User: A leucine on one strand of the target, an ABM domain-containing protein from Multifurca ochricompacta, meets both a strand and a helix of this 64-residue minibinder.

The target sequence is: MADKTFEIAFWSASEEYYKDPSTAAAAFNYAVTRKGVSTLFHGTQAEETKLGLFVERVGCAVAWDSHQDYQKFVLNDHGEHTKLRELLAPTRGGTSVEKVHGTFTTDPYPALQAPVTEFAFVKVKSEADVEKVETALNNVVALAGDPTSPLLAAATGSLIDQPTTLLLAVGWSSIEAHKEAIKGGTALDSIHRLVTLQVYHFYLNQVKREGEGTADNRSAL

The starting binder is: EKRKRYYISFVFKTPEEEEEFEKALKELDEYFAKELGENEGTDELLKELVKRFPGAKHTIRPVK

Structure prediction before any mutation:
Amino acid sequence: MADKTFEIAFWSASEEYYKDPSTAAAAFNYAVTRKGVSTLFHGTQAEETKLGLFVERVGCAVAWDSHQDYQKFVLNDHGEHTKLRELLAPTRGGTSVEKVHGTFTTDPYPALQAPVTEFAFVKVKSEADVEKVETALNNVVALAGDPTSPLLAAATGSLIDQPTTLLLAVGWSSIEAHKEAIKGGTALDSIHRLVTLQVYHFYLNQVKREGEGTADNRSAL
Amino acid sequence: EKRKRYYISFVFKTPEEEEEFEKALKELDEYFAKELGENEGTDELLKELVKRFPGAKHTIRPVK
């Protein structure tokens, strides 16, 4: 069970970042060394639409020790937040960032570490249906525990500021494995009419904190 | 077979506009794939996205 607050953010990728996410290593190494950050994941959107479109997007998930640590960083530490935005600017094709904060009731790291990570944002239409939707998401988590399951991992939770929006993270071996798995329907079919569903897939790479001030140059030494 | 494929980027000022774009992309992709198929559907999908989101700065680049 994870105790952390996850900042999950998406933005339009610059061509440089989309071609090679490692060009942003300095920015994400700076990010992971901020007080209250334990690790983060970043990468590119992992799917092609049916008609052959690839949306050039960055996905990022930051594990904060607490929501208050995130709030202090954003609201009270103007110098460091400003510096991070400047370092991240080369990764952006525009100025808009979609950002949410969530908690997971089960361990999300196996899903975030998978070759493909699915984020599903499950907006429940009526508060009366939240428990039913939670049960369906918990069944997805249970399916991931089965070694014959196409899901490598799954974790569920909710958004901090939107309590009727639930969160699901799923690990897949590939986009093709995901497409094959859903051909016969999904565990979420029973709740389809109860929710508005938004789903994204990313190739995420983990940046780990190796102690205070660790950077790529230091680890190479 | 030269299947038309594109990298696309649409840049919005608000998260609400981004959400509307994602919904529209998903719905229109499904619709044009069914009605027109590859290539013709791709052309119409791109035209409709540009038409529906005229305030968004966008790029469309062919996959080589």

How should I read the comparisons?

Advisor: All structures and binding effects here are computed estimates that experiments would need to confirm. Each candidate is compared with the parent sequence, meaning the best design so far.

User: Binder Glu18, in the first helix, forms a salt bridge with target Arg57. Would Glu18→Gln hurt binding?

Advisor: No, it is predicted to have no real effect. Gln18 only grazes target Ser12 and Arg57, so the bridge seems dispensable. The parent sequence stays.

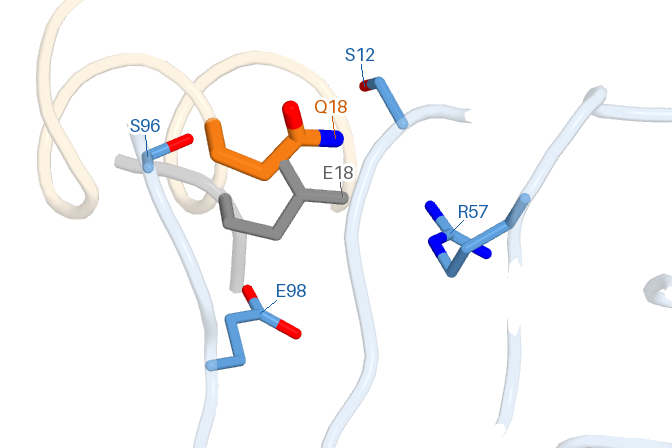
Glu18→Gln near target Ser12, Arg57, Ser96 and Glu98, with the old side chain gray, the new one orange and target residues blue. Only one of the repeated predictions is pictured each time, with dashes for its possible hydrogen bonds; the discussion ignores those that don't recur across predictions.

User: In the same helix, Asp29 rests against target Thr49 and Lys50, hydrogen-bonding to Thr49 and the backbone of Lys50 and Leu51. Is Asp29→Glu a stronger or weaker binder?

Advisor: A weaker one, by prediction, so it is dropped. Glu29 keeps those bonds and also touches Leu51, but binder Leu25 loses target Thr49, and binder Arg61 stops packing against target Glu15. The longer side chain may nudge the helix away.

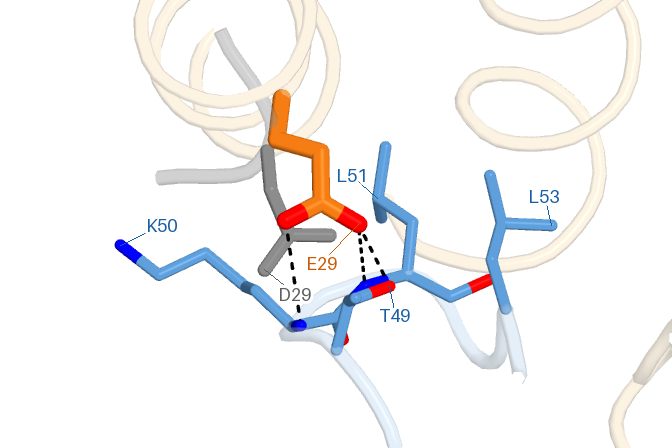
Asp29→Glu beside target Thr49, Lys50, Leu51 and Leu53.

User: Tyr7, on the binder's first strand, lies against target Tyr18, Phe54 and Glu56. Rate Tyr7→His as positive, negative or null for affinity.

Advisor: Positive in the predictions, and His7 joins the parent sequence. It touches the same residues, so the contacts don't explain the gain. A smaller, more polar ring may simply suit this partly charged patch.

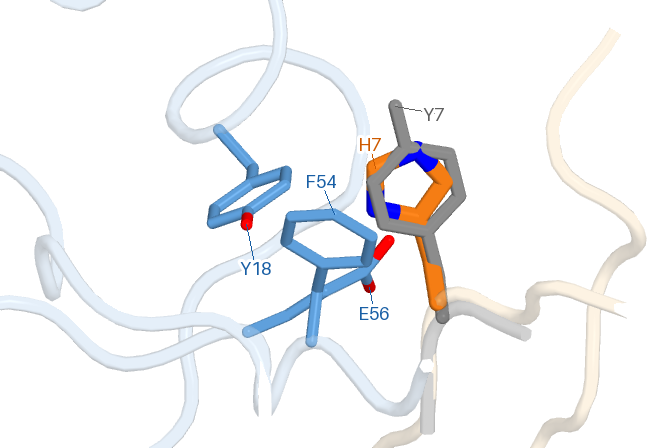
Tyr7→His with target Tyr18, Phe54 and Glu56.

User: Neighboring Tyr6 pairs its backbone with target Gly52 and Phe54 and packs against Leu53. Would Tyr6→Leu hurt?

Advisor: Yes, it's predicted to hurt, so Tyr6 stays. Leu6 keeps these contacts, and binder Thr14 even gains a backbone hydrogen bond with target Ser96. The cause is unclear, though the broad ring may cover Leu53 better.

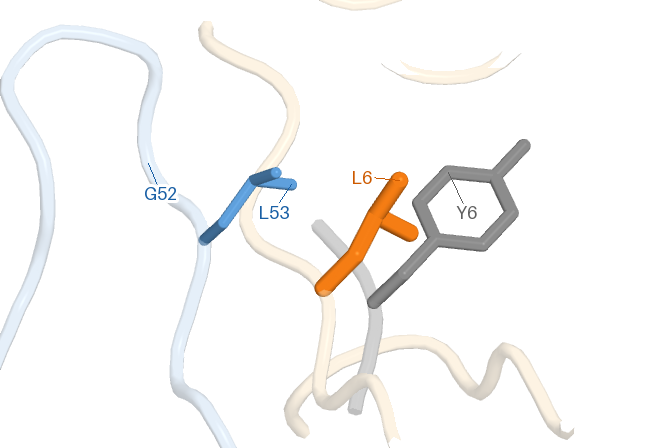
Tyr6→Leu beside target Gly52 and Leu53.

User: Back at binder Glu18, which bridges to target Arg57, does Glu18→Asn make a stronger or weaker binder?

Advisor: Neither; its computed binding is equivalent, and Glu18 remains. Asn18 instead touches and hydrogen-bonds to target Glu98. With either neutral amide tolerated, this position seems not to need a charge.

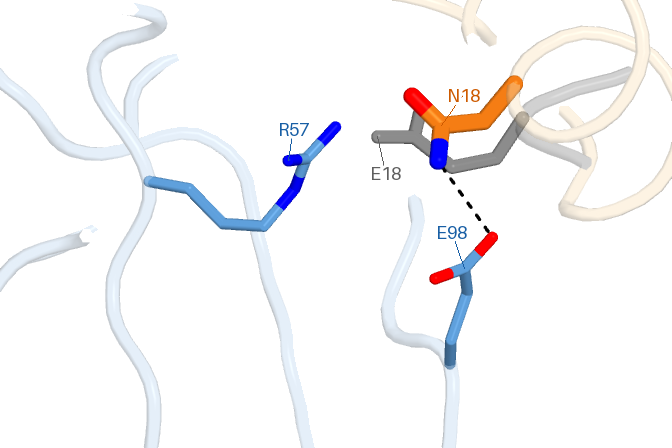
Glu18→Asn with target Arg57 and Glu98.

User: Binder Ile8 packs against target Leu53 and Val55, while its backbone pairs with Phe54 and Glu56. How does Ile8→Asn rate?

Advisor: Strongly negative in the predictions, and it is discarded. No reliable bound arrangement emerges, so there are no new contacts to describe. A polar amide probably suits this hydrophobic spot poorly, and asparagine also favors strands less than isoleucine does.

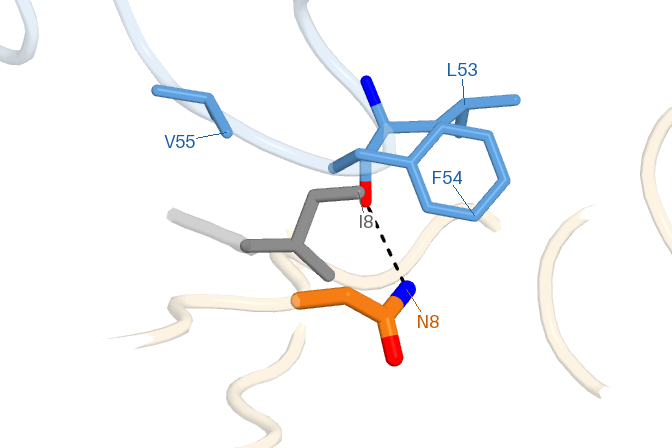
Ile8→Asn with target Leu53, Phe54 and Val55.

User: Ala33, in the binder's first helix, touches target Lys50 and Leu51. Would Ala33→Phe weaken binding?

Advisor: No, the predicted effect is negligible, and Ala33 stays. Phe33 meets the same residues, while binder Asp29 picks up contact with Leu51. There seems to be room for a ring but little reward for it.

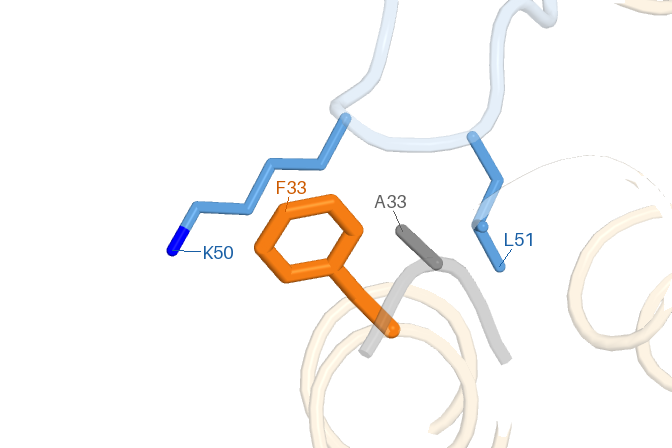
Ala33→Phe against target Lys50 and Leu51.

User: Leu46, in the binder's second helix, packs against target Leu53. Is Leu46→Gly stronger or weaker than the parent sequence?

Advisor: Much weaker, by prediction, so Leu46 is retained. Gly46 makes no lasting contact with the target, although binder Thr42 now packs against target Leu51. Removing the side chain probably leaves a gap beside Leu53, and flexible glycine may also loosen the helix.

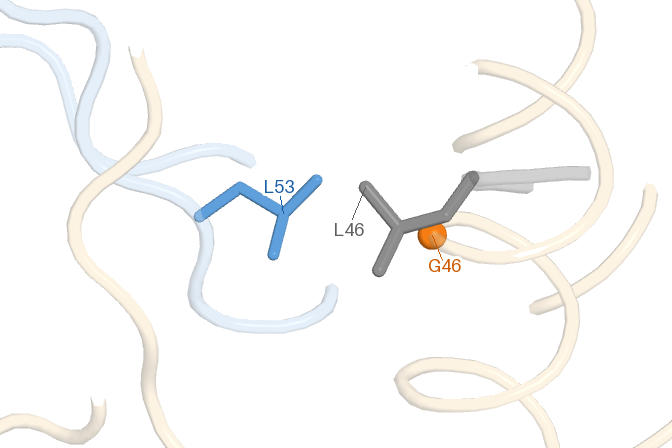
Leu46→Gly beside target Leu53.

User: Arg3, in a binder loop, forms a salt bridge with target Glu48 and a hydrogen bond to the backbone of Lys50. Is Arg3→Lys positive, negative or null?

Advisor: Null is the prediction, so the parent sequence is unchanged. Lys3 reproduces these interactions, suggesting that either long, positive side chain serves.

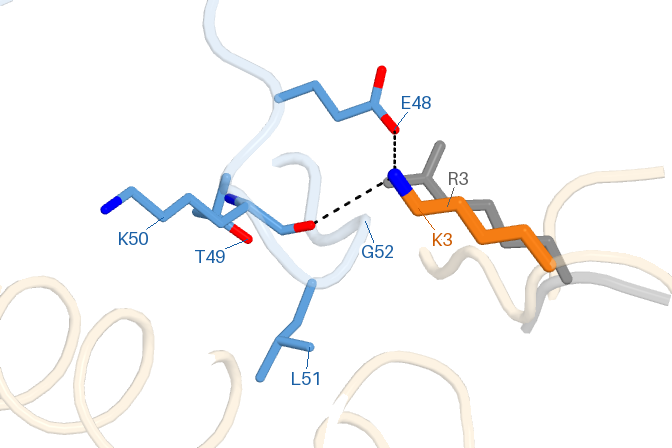
Arg3→Lys near target Glu48, Thr49, Lys50, Leu51 and Gly52.

User: Binder Asp29 holds the target loop through Thr49 and the backbone of Lys50 and Leu51. Would Asp29→His hurt?

Advisor: Yes, it's predicted to hurt a great deal, and it is set aside. His29 still bonds to Thr49 and packs from there to Leu51 and against Leu53, but the bonds to the target backbone vanish. Binder Leu25 also loses target Thr49, and binder Leu45 loses target Leu53. The ring probably crowds the loop while failing to replace the carboxylate's bonds.

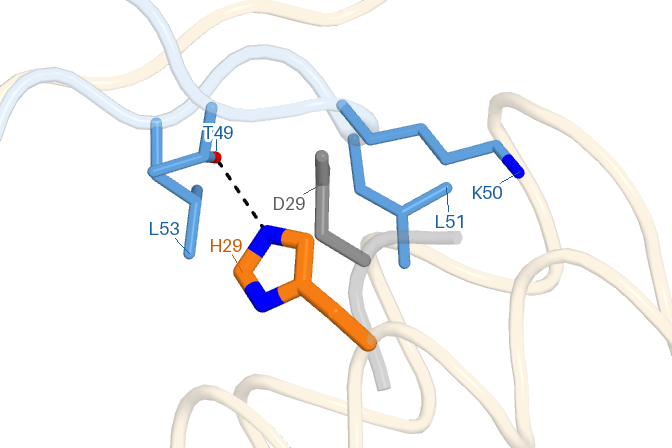
Asp29→His with target Thr49, Lys50, Leu51 and Leu53.

User: Val11, in a binder loop, sits against target Gly93 and Gly94. Which describes Val11→His, stronger or weaker?

Advisor: Neither; it is expected to bind about equally, so Val11 stays. His11 keeps that packing and hydrogen-bonds to the Gly93 backbone, while binder Phe12 and Thr14 gain backbone bonds with target Ser96. Such bonds between loops may do little more than replace bonds to water.

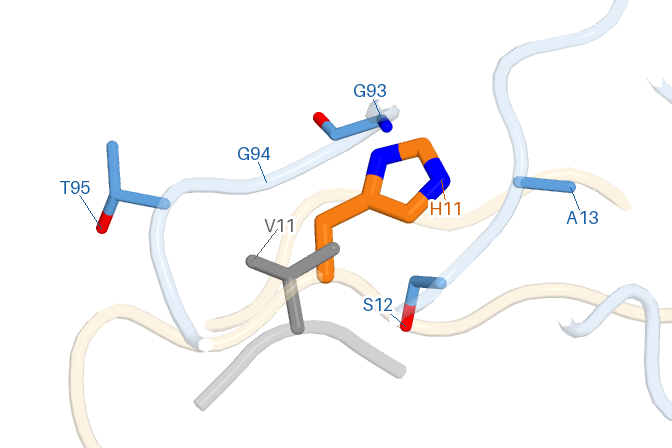
Val11→His near target Ser12, Ala13, Gly93, Gly94 and Thr95.

User: Glu22, in the binder's first helix, bridges to target Arg57 and touches Tyr200. How would you rate Glu22→Asp?

Advisor: Positive for predicted affinity, and it is carried forward alongside His7. Asp22 keeps the salt bridge and hydrogen-bonds to Tyr200. The shorter side chain may place its charge better, with less flexibility to give up on binding.

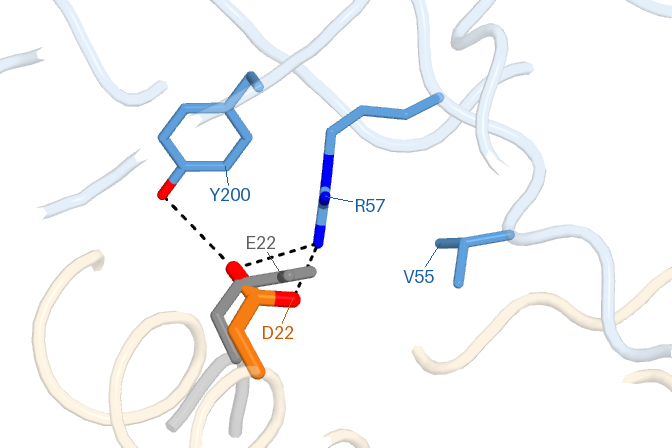
Glu22→Asp with target Val55, Arg57 and Tyr200.

User: Binder Ile8 lies against target Leu53 and Val55 within the strand pairing. Would Ile8→Tyr hurt?

Advisor: Yes, predicted binding falls, so Ile8 stays. Tyr8 keeps the pairing and packing and adds target Phe54. However, binder Phe10 and Asp22 lose their hydrogen bonds to target Ser12 and Tyr200, binder Leu25 leaves target Thr49, and binder Arg61 nears the like-charged target Lys19. The ring probably shifts the whole binder. Taken with the asparagine result, this suggests a spot suited to a compact hydrophobic residue.

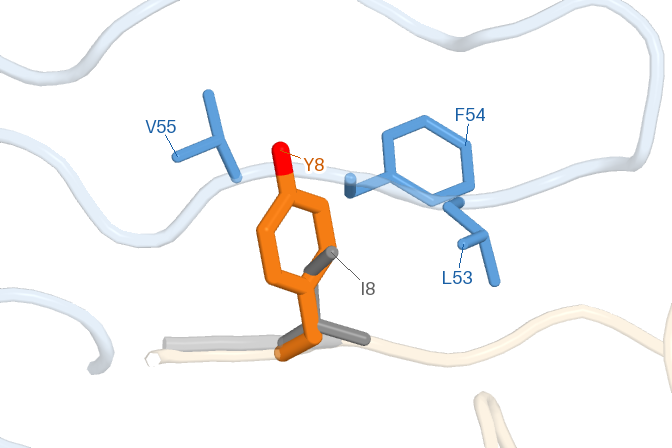
Ile8→Tyr with target Leu53, Phe54 and Val55.

User: Glu19, in the binder's first helix, touches target Gln198 and sits near the similarly charged Glu98. Is Glu19→Arg stronger or weaker?

Advisor: Stronger, according to the predictions, and Arg19 enters the parent sequence. It still touches Gln198 and now forms a salt bridge with Glu98. Turning repulsion into attraction is the likely reason.

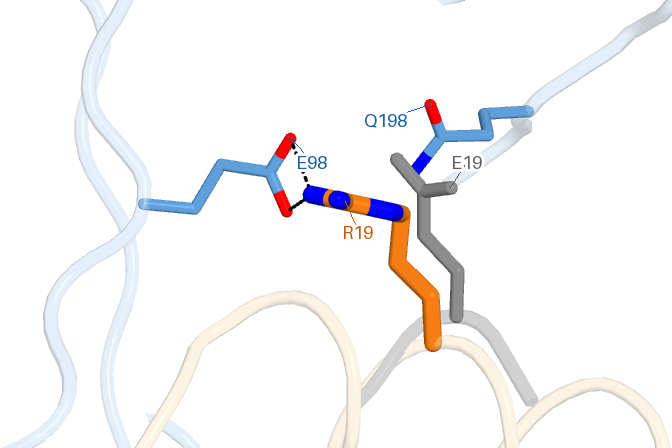
Glu19→Arg with target Glu98 and Gln198.

User: In this parent sequence, Asp29 packs along and hydrogen-bonds to target Thr49, Lys50 and Leu51. How does Asp29→Glu rate here?

Advisor: Negative again in the predictions, so Asp29 remains. Glu29 keeps the local contacts, but binder Leu25 once more loses target Thr49. Binder Arg5 also loses a salt bridge to target Glu48, and binder His7 a hydrogen bond to target Tyr18. The extra length seems to preserve its own bonds at the expense of the wider fit.

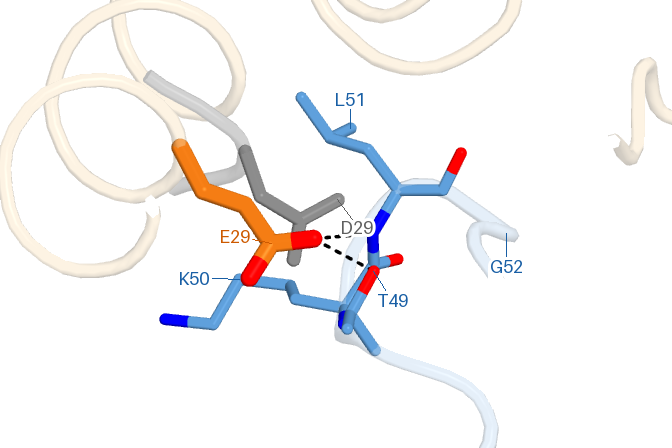
Asp29→Glu near target Thr49, Lys50, Leu51 and Gly52.

User: Which design is best overall?

Advisor: The one combining Tyr7→His, Glu22→Asp and Glu19→Arg. It is predicted to bind far better than the starting design, with a confidently modelled interface.

Its sequence is: EKRKRYHISFVFKTPEEEREFDKALKELDEYFAKELGENEGTDELLKELVKRFPGAKHTIRPVK

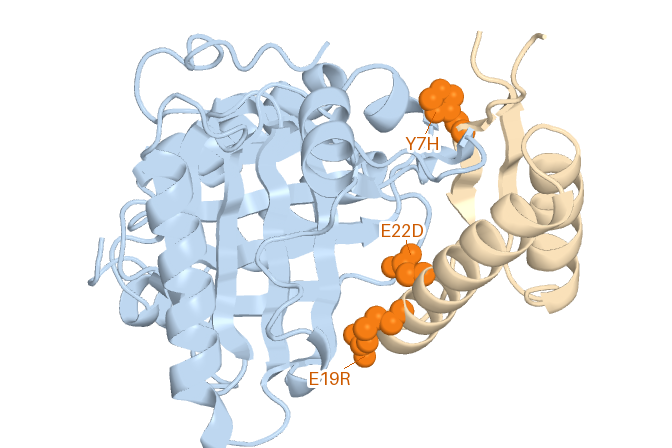
The final complex, with the target pale blue, the binder pale orange and side chains that differ from the start as orange spheres.

User: What does this target want from a binder?

Advisor: The predictions favor a binder strand paired with target Gly52, Phe54 and Glu56, and hydrophobic cover for target Leu53 from binder Tyr6, Ile8, Leu45 and Leu46. Position 6 does better with tyrosine than leucine, position 7 with histidine than tyrosine, and position 8 with a compact, branched hydrophobic side chain. The target loop from Thr49 to Leu51 favors the short carboxylate of binder Asp29.

Around that core, they favor complementary charges: binder Arg19 facing target Glu98, binder Asp22 facing target Arg57, and arginine or lysine at position 3 facing target Glu48. The bond from Asp22 to target Tyr200 is absent from the final model, so it may be secondary. Binder positions 11, 18 and 33 tolerate the edits tried without gaining from them.

The predictions argue against a polar amide or bulky ring at position 8, glycine at 46, an acid at 19 and anything larger than aspartate at 29, where even preserved local bonds can come with a poorer overall fit.